Nanobody mutations at the surface of a Rhodanobacteraceae antitoxin

A lone tryptophan, set in a helix near valine and isoleucine side chains, is the most distinctive residue of the site considered here. The target is an antitoxin Xre/MbcA/ParS-like toxin-binding domain-containing protein from Rhodanobacteraceae, and the binder is a 126-residue nanobody. All structures and binding effects described below are computed predictions, and none has been measured.

Target sequence: MDLADNPHVKGVVQAVEAISGDRDKAVAWLQEPIATFGGKTALELVAECRTDDLLGYIQSFESGYVG

Starting nanobody: EVQLVESGGGVVQPGGSLRLSCAASGFTFSRSILYWYRQAAGIERELIASILNNGVTDYVDSVKGRFTISRDNSENTMYLQMNSLRAEDTGLYYCARPNKRASIFASPNDPGYDYWGQGTLVTVSS

Modelled complex:
């Protein structure tokens, strides 16, 4: 299955776009190493079935008081 | 106001163990991702461990299998259990939480952290 068609990947892009306002950067970000996850990328986390963990991380940028 | 206060550092022999604590206040602890950093003399601060709000953890390779990050949401406290300590683990250890103003597109080395305390010193020497 093409990862671009994966609904979890689409949901991650939508979440990043919602807080950043930049869809092109959100898509590019999918392959950036994330220090919080030991250097894993968003795509690797989705492949490991850790999408909920990743979404929690993304939401921490929307509200620092909520985590 | 947000406070994160580190404690539990000390002097220990190589191969020894220490448990660091990070007491937190001023925010909803149970909903925050939390981090441990360390800084040796002459080196930039290094992220070594993270713990998500649901308790899931991640580590840098240099500490995997030796260090364990944990949290107790009822006590607003995060811990770092450090086993099999080595001389290269010597340094100041800091806890942190995400900086709410940080861009998600910031580089991994850009501190997206809201708070640094004084740190707690860990010295590993024979």
């Amino acid at each position: 299955m093409d990862l671009a068609d994966n609904p979890h990947v689409k949901g991650v892009v939508q979440a990043v776009e919602a807080i950043s306002g930049d869809r092109d950067k959100a898509v590019a970000w999918l392959q950036e190493p994330i220090a919080t996850f030991g250097g894993k990328t968003a795509l690797e986390l989705v492949a490991e079935c850790r999408t909920d963990d990743l979404l929690g991380y993304i939401q921490s940028f929307e509200s620092g008081y909520v985590g | 106001e947000v406070q994160l206060v580190e404690s539990g550092g000390g002097v220990v022999q190589p191969g020894g163990s220490l448990r660091l604590s990070c007491a937190a206040s001023g925010f909803t602890f149970s909903r925050s991702i939390l981090y441990w950093y360390r800084q040796a003399a002459g080196i930039e601060r290094e992220l070594i461990a993270s713990i998500l709000n649901n308790g899931v953890t991640d580590y840098v390779d240099s500490v995997k299998g030796r260090f364990t990050i944990s949290r107790d949401n009822s006590e607003n406290t995060m811990y770092l259990q450090m086993n099999s300590l080595r001389a290269e683990d010597t340094g100041l250890y800091y806890c942190a939480r995400p900086n709410k103003r940080a861009s998600i597109f910031a580089s991994p080395n850009d501190p997206g952290y809201d708070y640094w305390g004084q740190g707690t010193l860990v010295t590993v020497s024979s």

Numbering is sequential along each chain and follows no antibody scheme. In the starting model, Ile104 and Phe105 of the binder's CDR3 both meet target Trp29 and Val16. Binder Tyr35 and Ser50 hydrogen-bond to target Thr36, while binder Asp58 forms a salt bridge with target Arg50. Each design is made from, and compared with, the best so far, called the working design.

1. R31Y, in CDR1, is predicted to be neutral. The arginine only grazes target Val66, whereas the tyrosine rests against it, but binder Lys100 loses its contact with target Tyr65. The gain and loss may cancel, and the mutation is not kept.

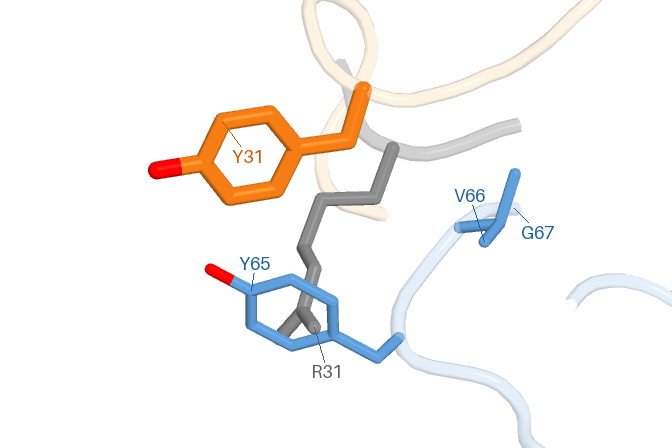
R31Y near target Tyr65, Val66 and Gly67, with the old side chain gray, the new one orange and target residues blue. The close-ups each come from a single predicted structure, whose polar contacts are dashed; the text counts only contacts that most of the models share.

2. The CDR2 mutation D58L is predicted to be deleterious. Aspartate lies against target Phe37 and pairs with target Arg50; with leucine, the binder cannot be placed reliably. Leucine probably gives up the salt bridge without supplying enough packing in return.

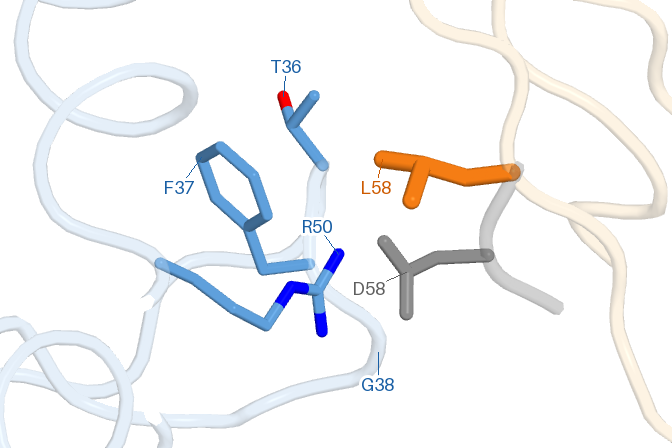
D58L beside target Thr36, Phe37, Gly38 and Arg50.

3. For R97Y, in CDR3, the predicted effect is neutral. Neither side chain holds a consistent contact with the target, which may explain the tolerance. Binder Lys100 again leaves target Tyr65, and the starting sequence remains the working design.

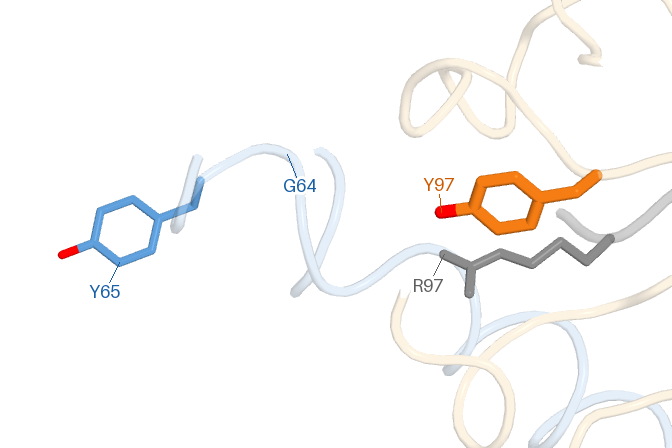
R97Y with target Gly64 and Tyr65.

4. D58F is predicted to be beneficial. The salt bridge disappears, but the ring contacts target Gly38 and Lys40 as well as Phe37, and target Arg50 now hydrogen-bonds to the backbone of binder Thr57. Binder Arg31 gains target Tyr65, binder Leu52 moves from target Phe37 and Asp53 to Tyr57, and binder Leu47 releases target Ala35. A flat ring may suit this loop better than branched leucine does, although the rearrangement could also contribute. This becomes the working design.

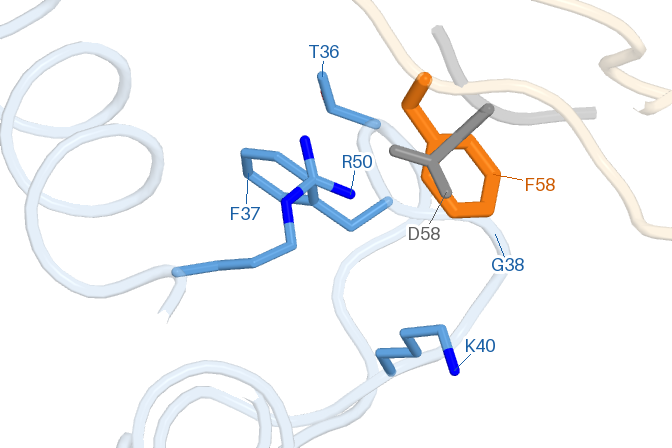
D58F among target Phe37, Gly38, Lys40 and Arg50.

5. Together, Y35W+S50K+F58W are predicted to be strongly deleterious. No dependable binding arrangement emerges. All three side chains grow, and two replace the hydrogen-bond partners of target Thr36, so crowding along this loop is plausible, though no single mutation can be blamed.

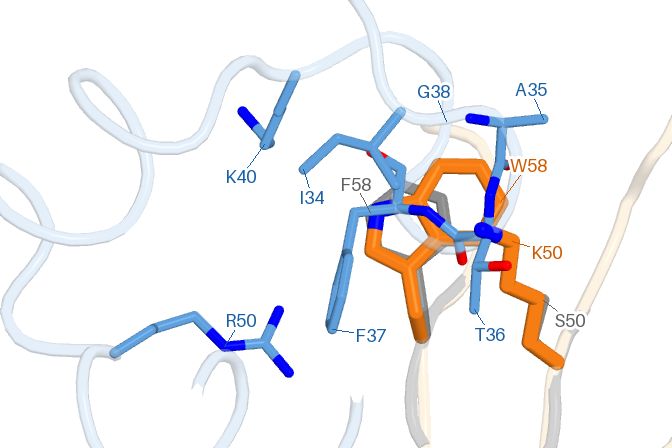
F58W and S50K laid onto the earlier design's pose, near target Thr36, Phe37 and Lys40.

6. In CDR3, P98L is predicted to be deleterious. Proline sits against target Val66 and Gly67; leucine instead makes a backbone hydrogen bond with target Tyr65, while binder Lys100 gains target Phe61. In this background, the new contacts apparently fail to repay the lost packing at the target's C-terminus. Proline stays.

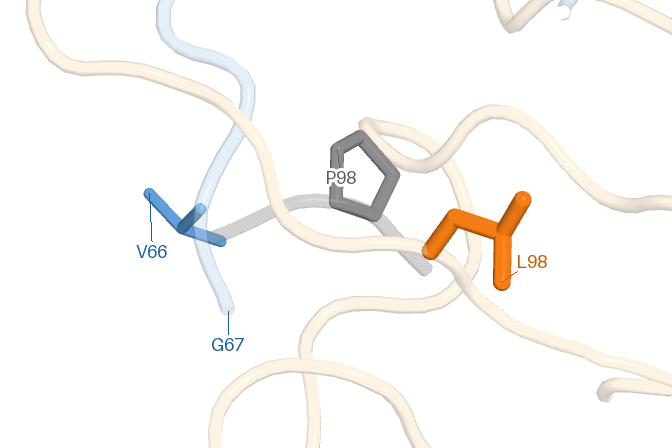
P98L beside target Val66 and Gly67.

7. The combination F58D+R101S+D114S is predicted to be beneficial. Binder Asp58 recovers its salt bridge with target Arg50, and binder Leu47 and Leu52 regain target Ala35 and Phe37, respectively. The hydrogen bond from binder Thr57 is lost, as are the contacts of binder Arg97 with target Gly67 and binder Pro98 with target Val66. CDR3 positions 101 and 114 have no persistent target contact before or after, so the source of the gain is unresolved. All three mutations enter the working design.

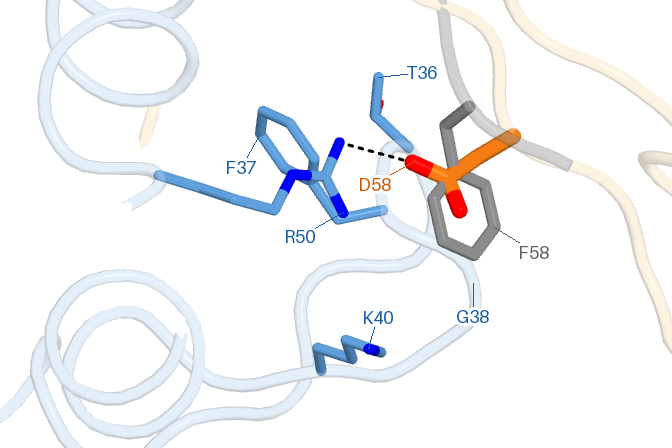
F58D with target Phe37, Gly38, Lys40 and Arg50.

8. I33T, in CDR1, is predicted to be neutral. Isoleucine leans on target Tyr57 and Ser60, whereas threonine hydrogen-bonds to that serine. The polar contact seems to offset the lost packing, and isoleucine is retained.

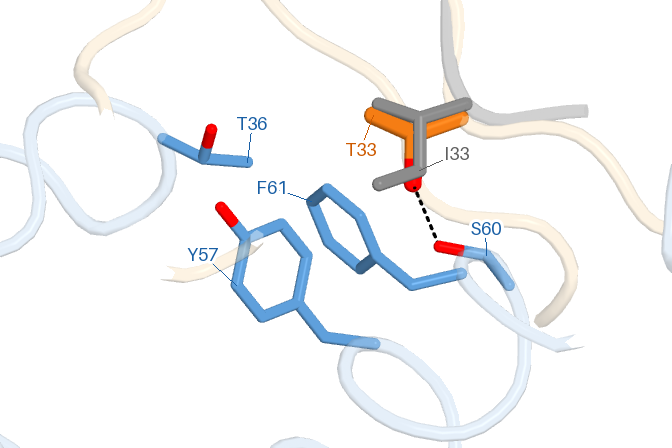
I33T near target Thr36, Tyr57, Ser60 and Phe61.

9. The prediction for S103L is strongly deleterious. This CDR3 serine only brushes target Phe61, yet leucine leaves the complex without a reliable model. So slight a contact does not explain the result; a small residue may be needed to shape the loop carrying binder Ile104 and Phe105.

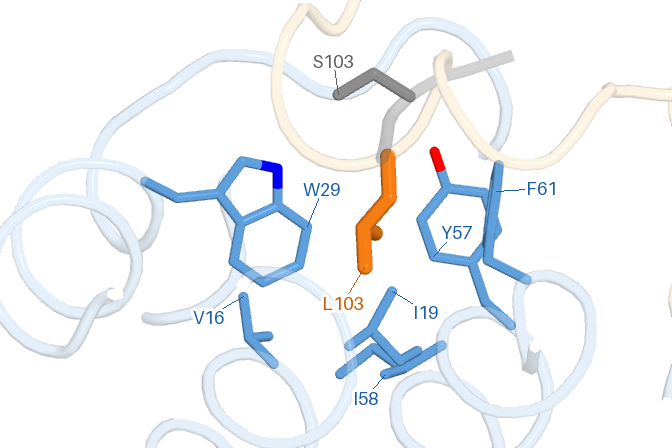
S103L with target Trp29, Tyr57, Ile58 and Phe61.

10. Y35N+D58Y+R97V, spanning all three CDRs, is predicted to be strongly deleterious. It replaces the tyrosine bonded to target Thr36, the aspartate paired with target Arg50 and an arginine that skims target Val66. The binder's placement becomes uncertain. Asparagine may be too short to stand in for tyrosine, but its effect is not isolated.

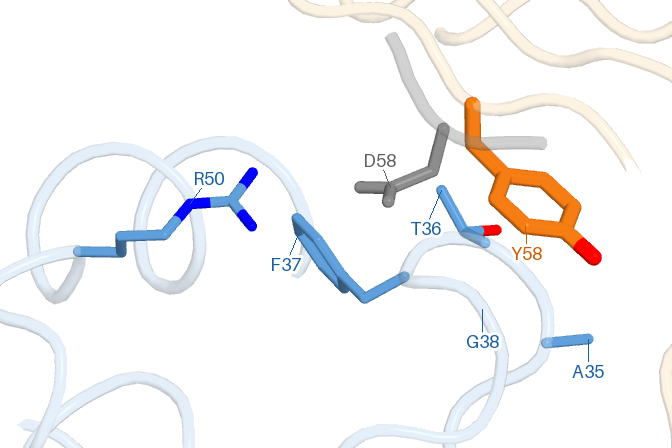
D58Y beside target Thr36, Phe37, Gly38 and Arg50.

11. In CDR2, V56K is predicted to be neutral. Both valine and lysine touch target Asp53, and no salt bridge appears despite the opposite charges of lysine and aspartate. The working design keeps valine.

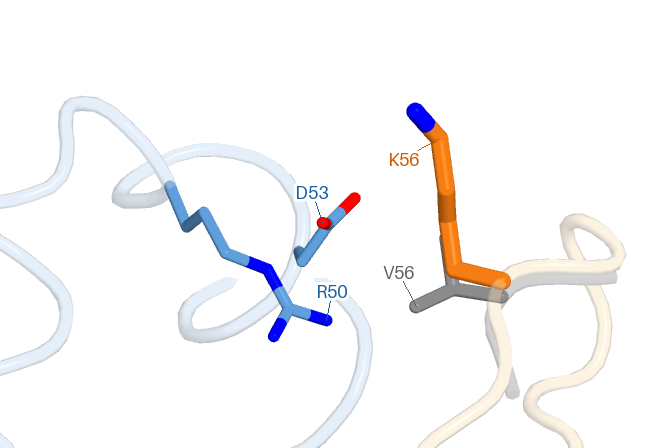
V56K near target Arg50 and Asp53.

12. P98L, now made alongside binder Asp58, Ser101 and Ser114, is predicted to be strongly beneficial. Here proline has no stable target contact to lose, and leucine settles against target Phe61, a good hydrophobic match. Binder Lys100 packs against target Glu62 and forms a backbone-to-backbone hydrogen bond with it, while binder Ser101 also hydrogen-bonds to that glutamate. These gains appear to outweigh the contacts lost by binder Ile33 and Leu52 with target Ser60 and Tyr57, respectively. The contrast with design 6 shows how a predicted effect can depend on the surrounding sequence. The mutation is carried forward.

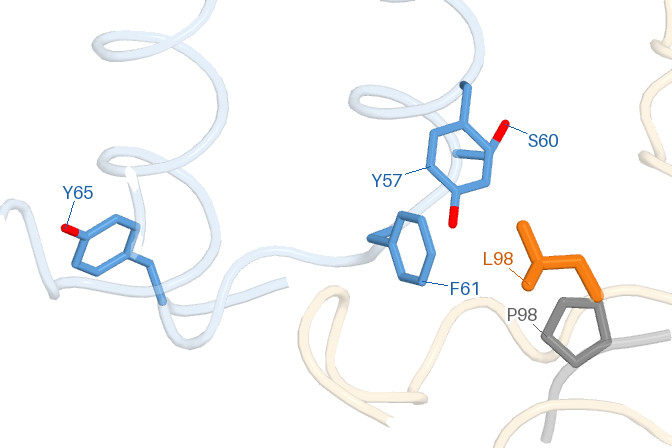
P98L among target Tyr57, Ser60, Phe61 and Tyr65.

13. The CDR1 mutation S32H is predicted to be neutral. Neither residue engages the target consistently, so the added ring presumably has little to act on. It is not adopted.

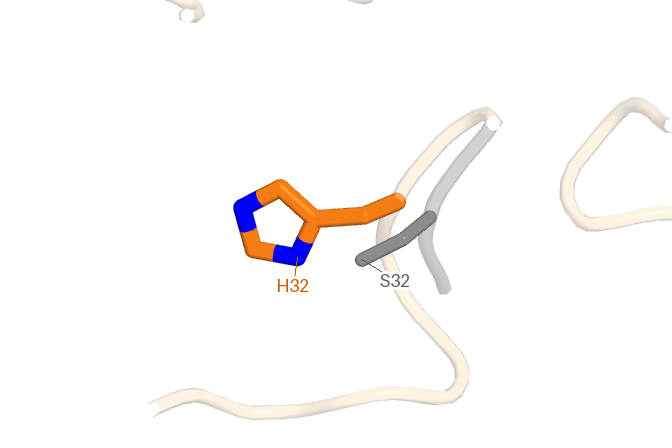
S32H, with no target residue close enough to be drawn.

14. Within CDR3, K100S+I104L+F105D is predicted to be strongly deleterious. Binder Phe105 had contacted target Val16, Ser20, Lys25, Ala26 and Trp29; aspartate holds none of them. Binder Leu104 lacks isoleucine's contacts with target Ile19 and Ile58, both hydrogen bonds to target Glu62 vanish, and the binder shifts. A carboxylate is probably ill suited to this largely nonpolar patch, although any of the three mutations may contribute.

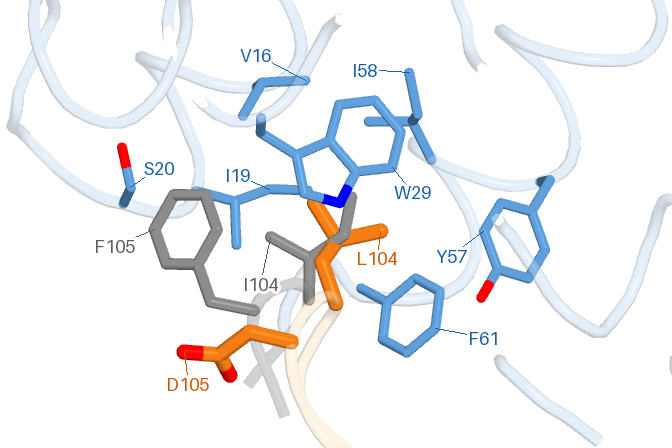
I104L and F105D with target Val16, Ile19, Trp29 and Phe61.

15. D58H is predicted to be strongly deleterious. Histidine touches target Phe37 and Gly38 but forfeits the salt bridge with target Arg50. Unlike phenylalanine in design 4, it brings neither a contact with target Lys40 nor a replacement partner for that arginine, which may explain why the two rings fare differently.

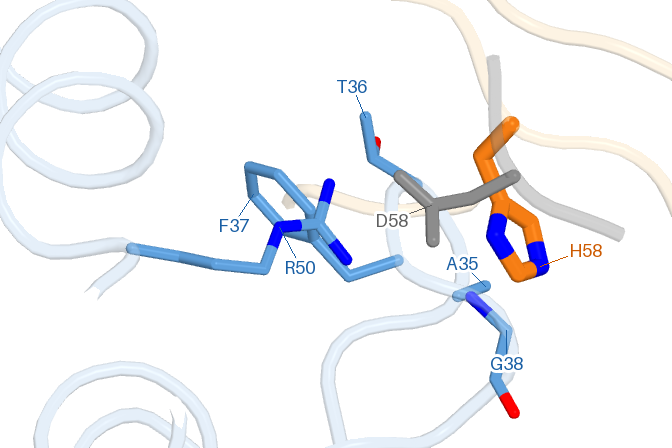
D58H beside target Thr36, Phe37, Gly38 and Arg50.

16. For Y35R, in CDR1, the predicted effect is strongly deleterious. Tyrosine both packs against and hydrogen-bonds to target Thr36, whereas the arginine variant has no trustworthy docked position. A flexible, charged chain seems a poor substitute for a rigid ring bearing a hydroxyl.

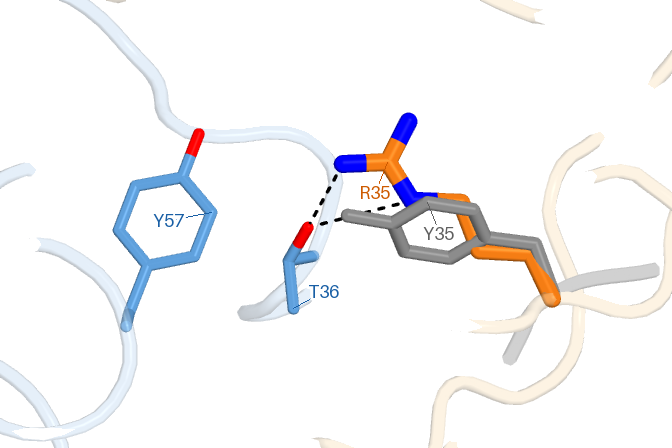
Y35R near target Thr36 and Tyr57.

17. S50R, in CDR2, is predicted to be strongly deleterious. The serine fits against target Thr36 and hydrogen-bonds to its backbone. With arginine the modelled complex is uncertain, probably because so close an approach leaves no room for a long side chain, a reading consistent with the lysine in design 5.

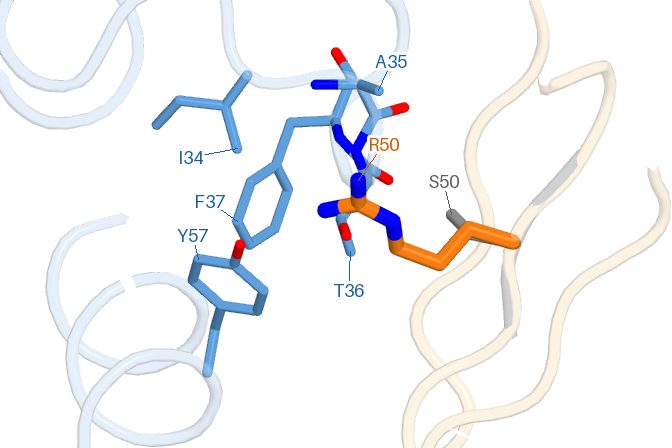
S50R laid onto the earlier design's pose, near target Ala35, Thr36 and Phe37.

18. Y59L+L98F+F105W is predicted to be strongly deleterious. CDR2 position 59 remains at the edge of target Gly38, binder Phe98 reaches target Ser60 as well as Phe61, and binder Trp105 keeps its predecessor's partners. Elsewhere, binder Leu52 loses target Phe37 and Asp53, and binder Ile104 loses target Tyr57. The larger rings may prop the surfaces apart, but the contacts explain the size of the effect poorly.

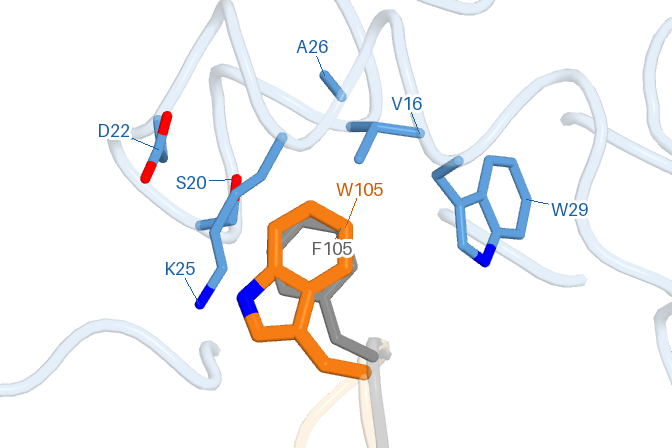
F105W among target Val16, Ser20, Lys25, Ala26 and Trp29.

19. In combination, I33S+K100N+I104M are predicted to be strongly deleterious. Beforehand, binder Ile33 meets target Tyr57, binder Lys100 engages target Glu62, and binder Ile104 occupies the patch around target Trp29. The variant cannot be positioned with confidence. Losing two branched hydrophobic side chains may loosen the fit, though the individual effects are unknown.

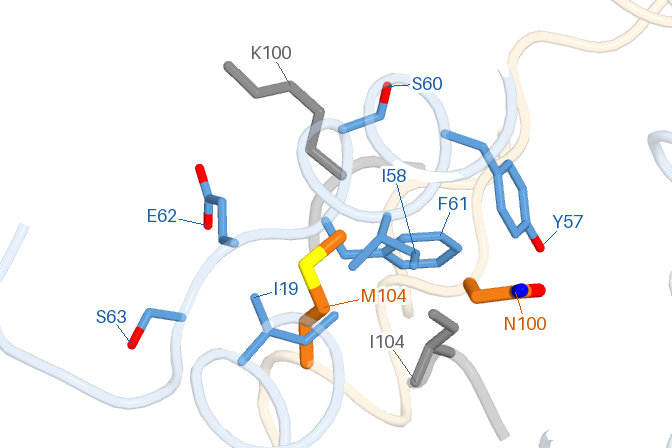
I104M and K100N laid onto the earlier design's pose, near target Ile19, Tyr57, Phe61 and Glu62.

The best overall is design 12, which differs from the start by P98L+R101S+D114S. It is predicted to bind far better than the starting nanobody, and its interface is modelled with confidence.

Final nanobody: EVQLVESGGGVVQPGGSLRLSCAASGFTFSRSILYWYRQAAGIERELIASILNNGVTDYVDSVKGRFTISRDNSENTMYLQMNSLRAEDTGLYYCARLNKSASIFASPNDPGYSYWGQGTLVTVSS

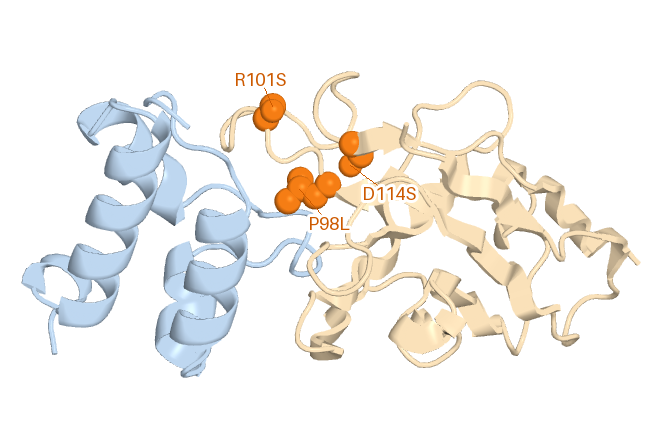
The whole final complex, with the target pale blue, the binder pale orange and the side chains that differ from the start as orange spheres.

The predictions favor a binder whose CDR3 covers the hydrophobic surface around target Val16, Trp29 and Phe61, with isoleucine at 104 and phenylalanine at 105. Leucine at 98 extends this cover in the background containing binder Asp58, Ser101 and Ser114, where binder Ser101 and the Lys100 backbone hydrogen-bond to target Glu62. At target Thr36, the favored partners are a tyrosine at binder position 35 and a small serine at 50. Binder position 58 is served by aspartate paired with target Arg50 or, in the starting background, by phenylalanine, but not by leucine or histidine.

The single mutations tried at binder positions 31, 32, 33, 56 and 97 make little predicted difference. The predictions argue against long, charged side chains at binder positions 35 and 50 and against leucine's bulk at 103. On the less direct evidence of combined mutations, they also discourage adding charge to the hydrophobic CDR3 contacts or altering their size and shape.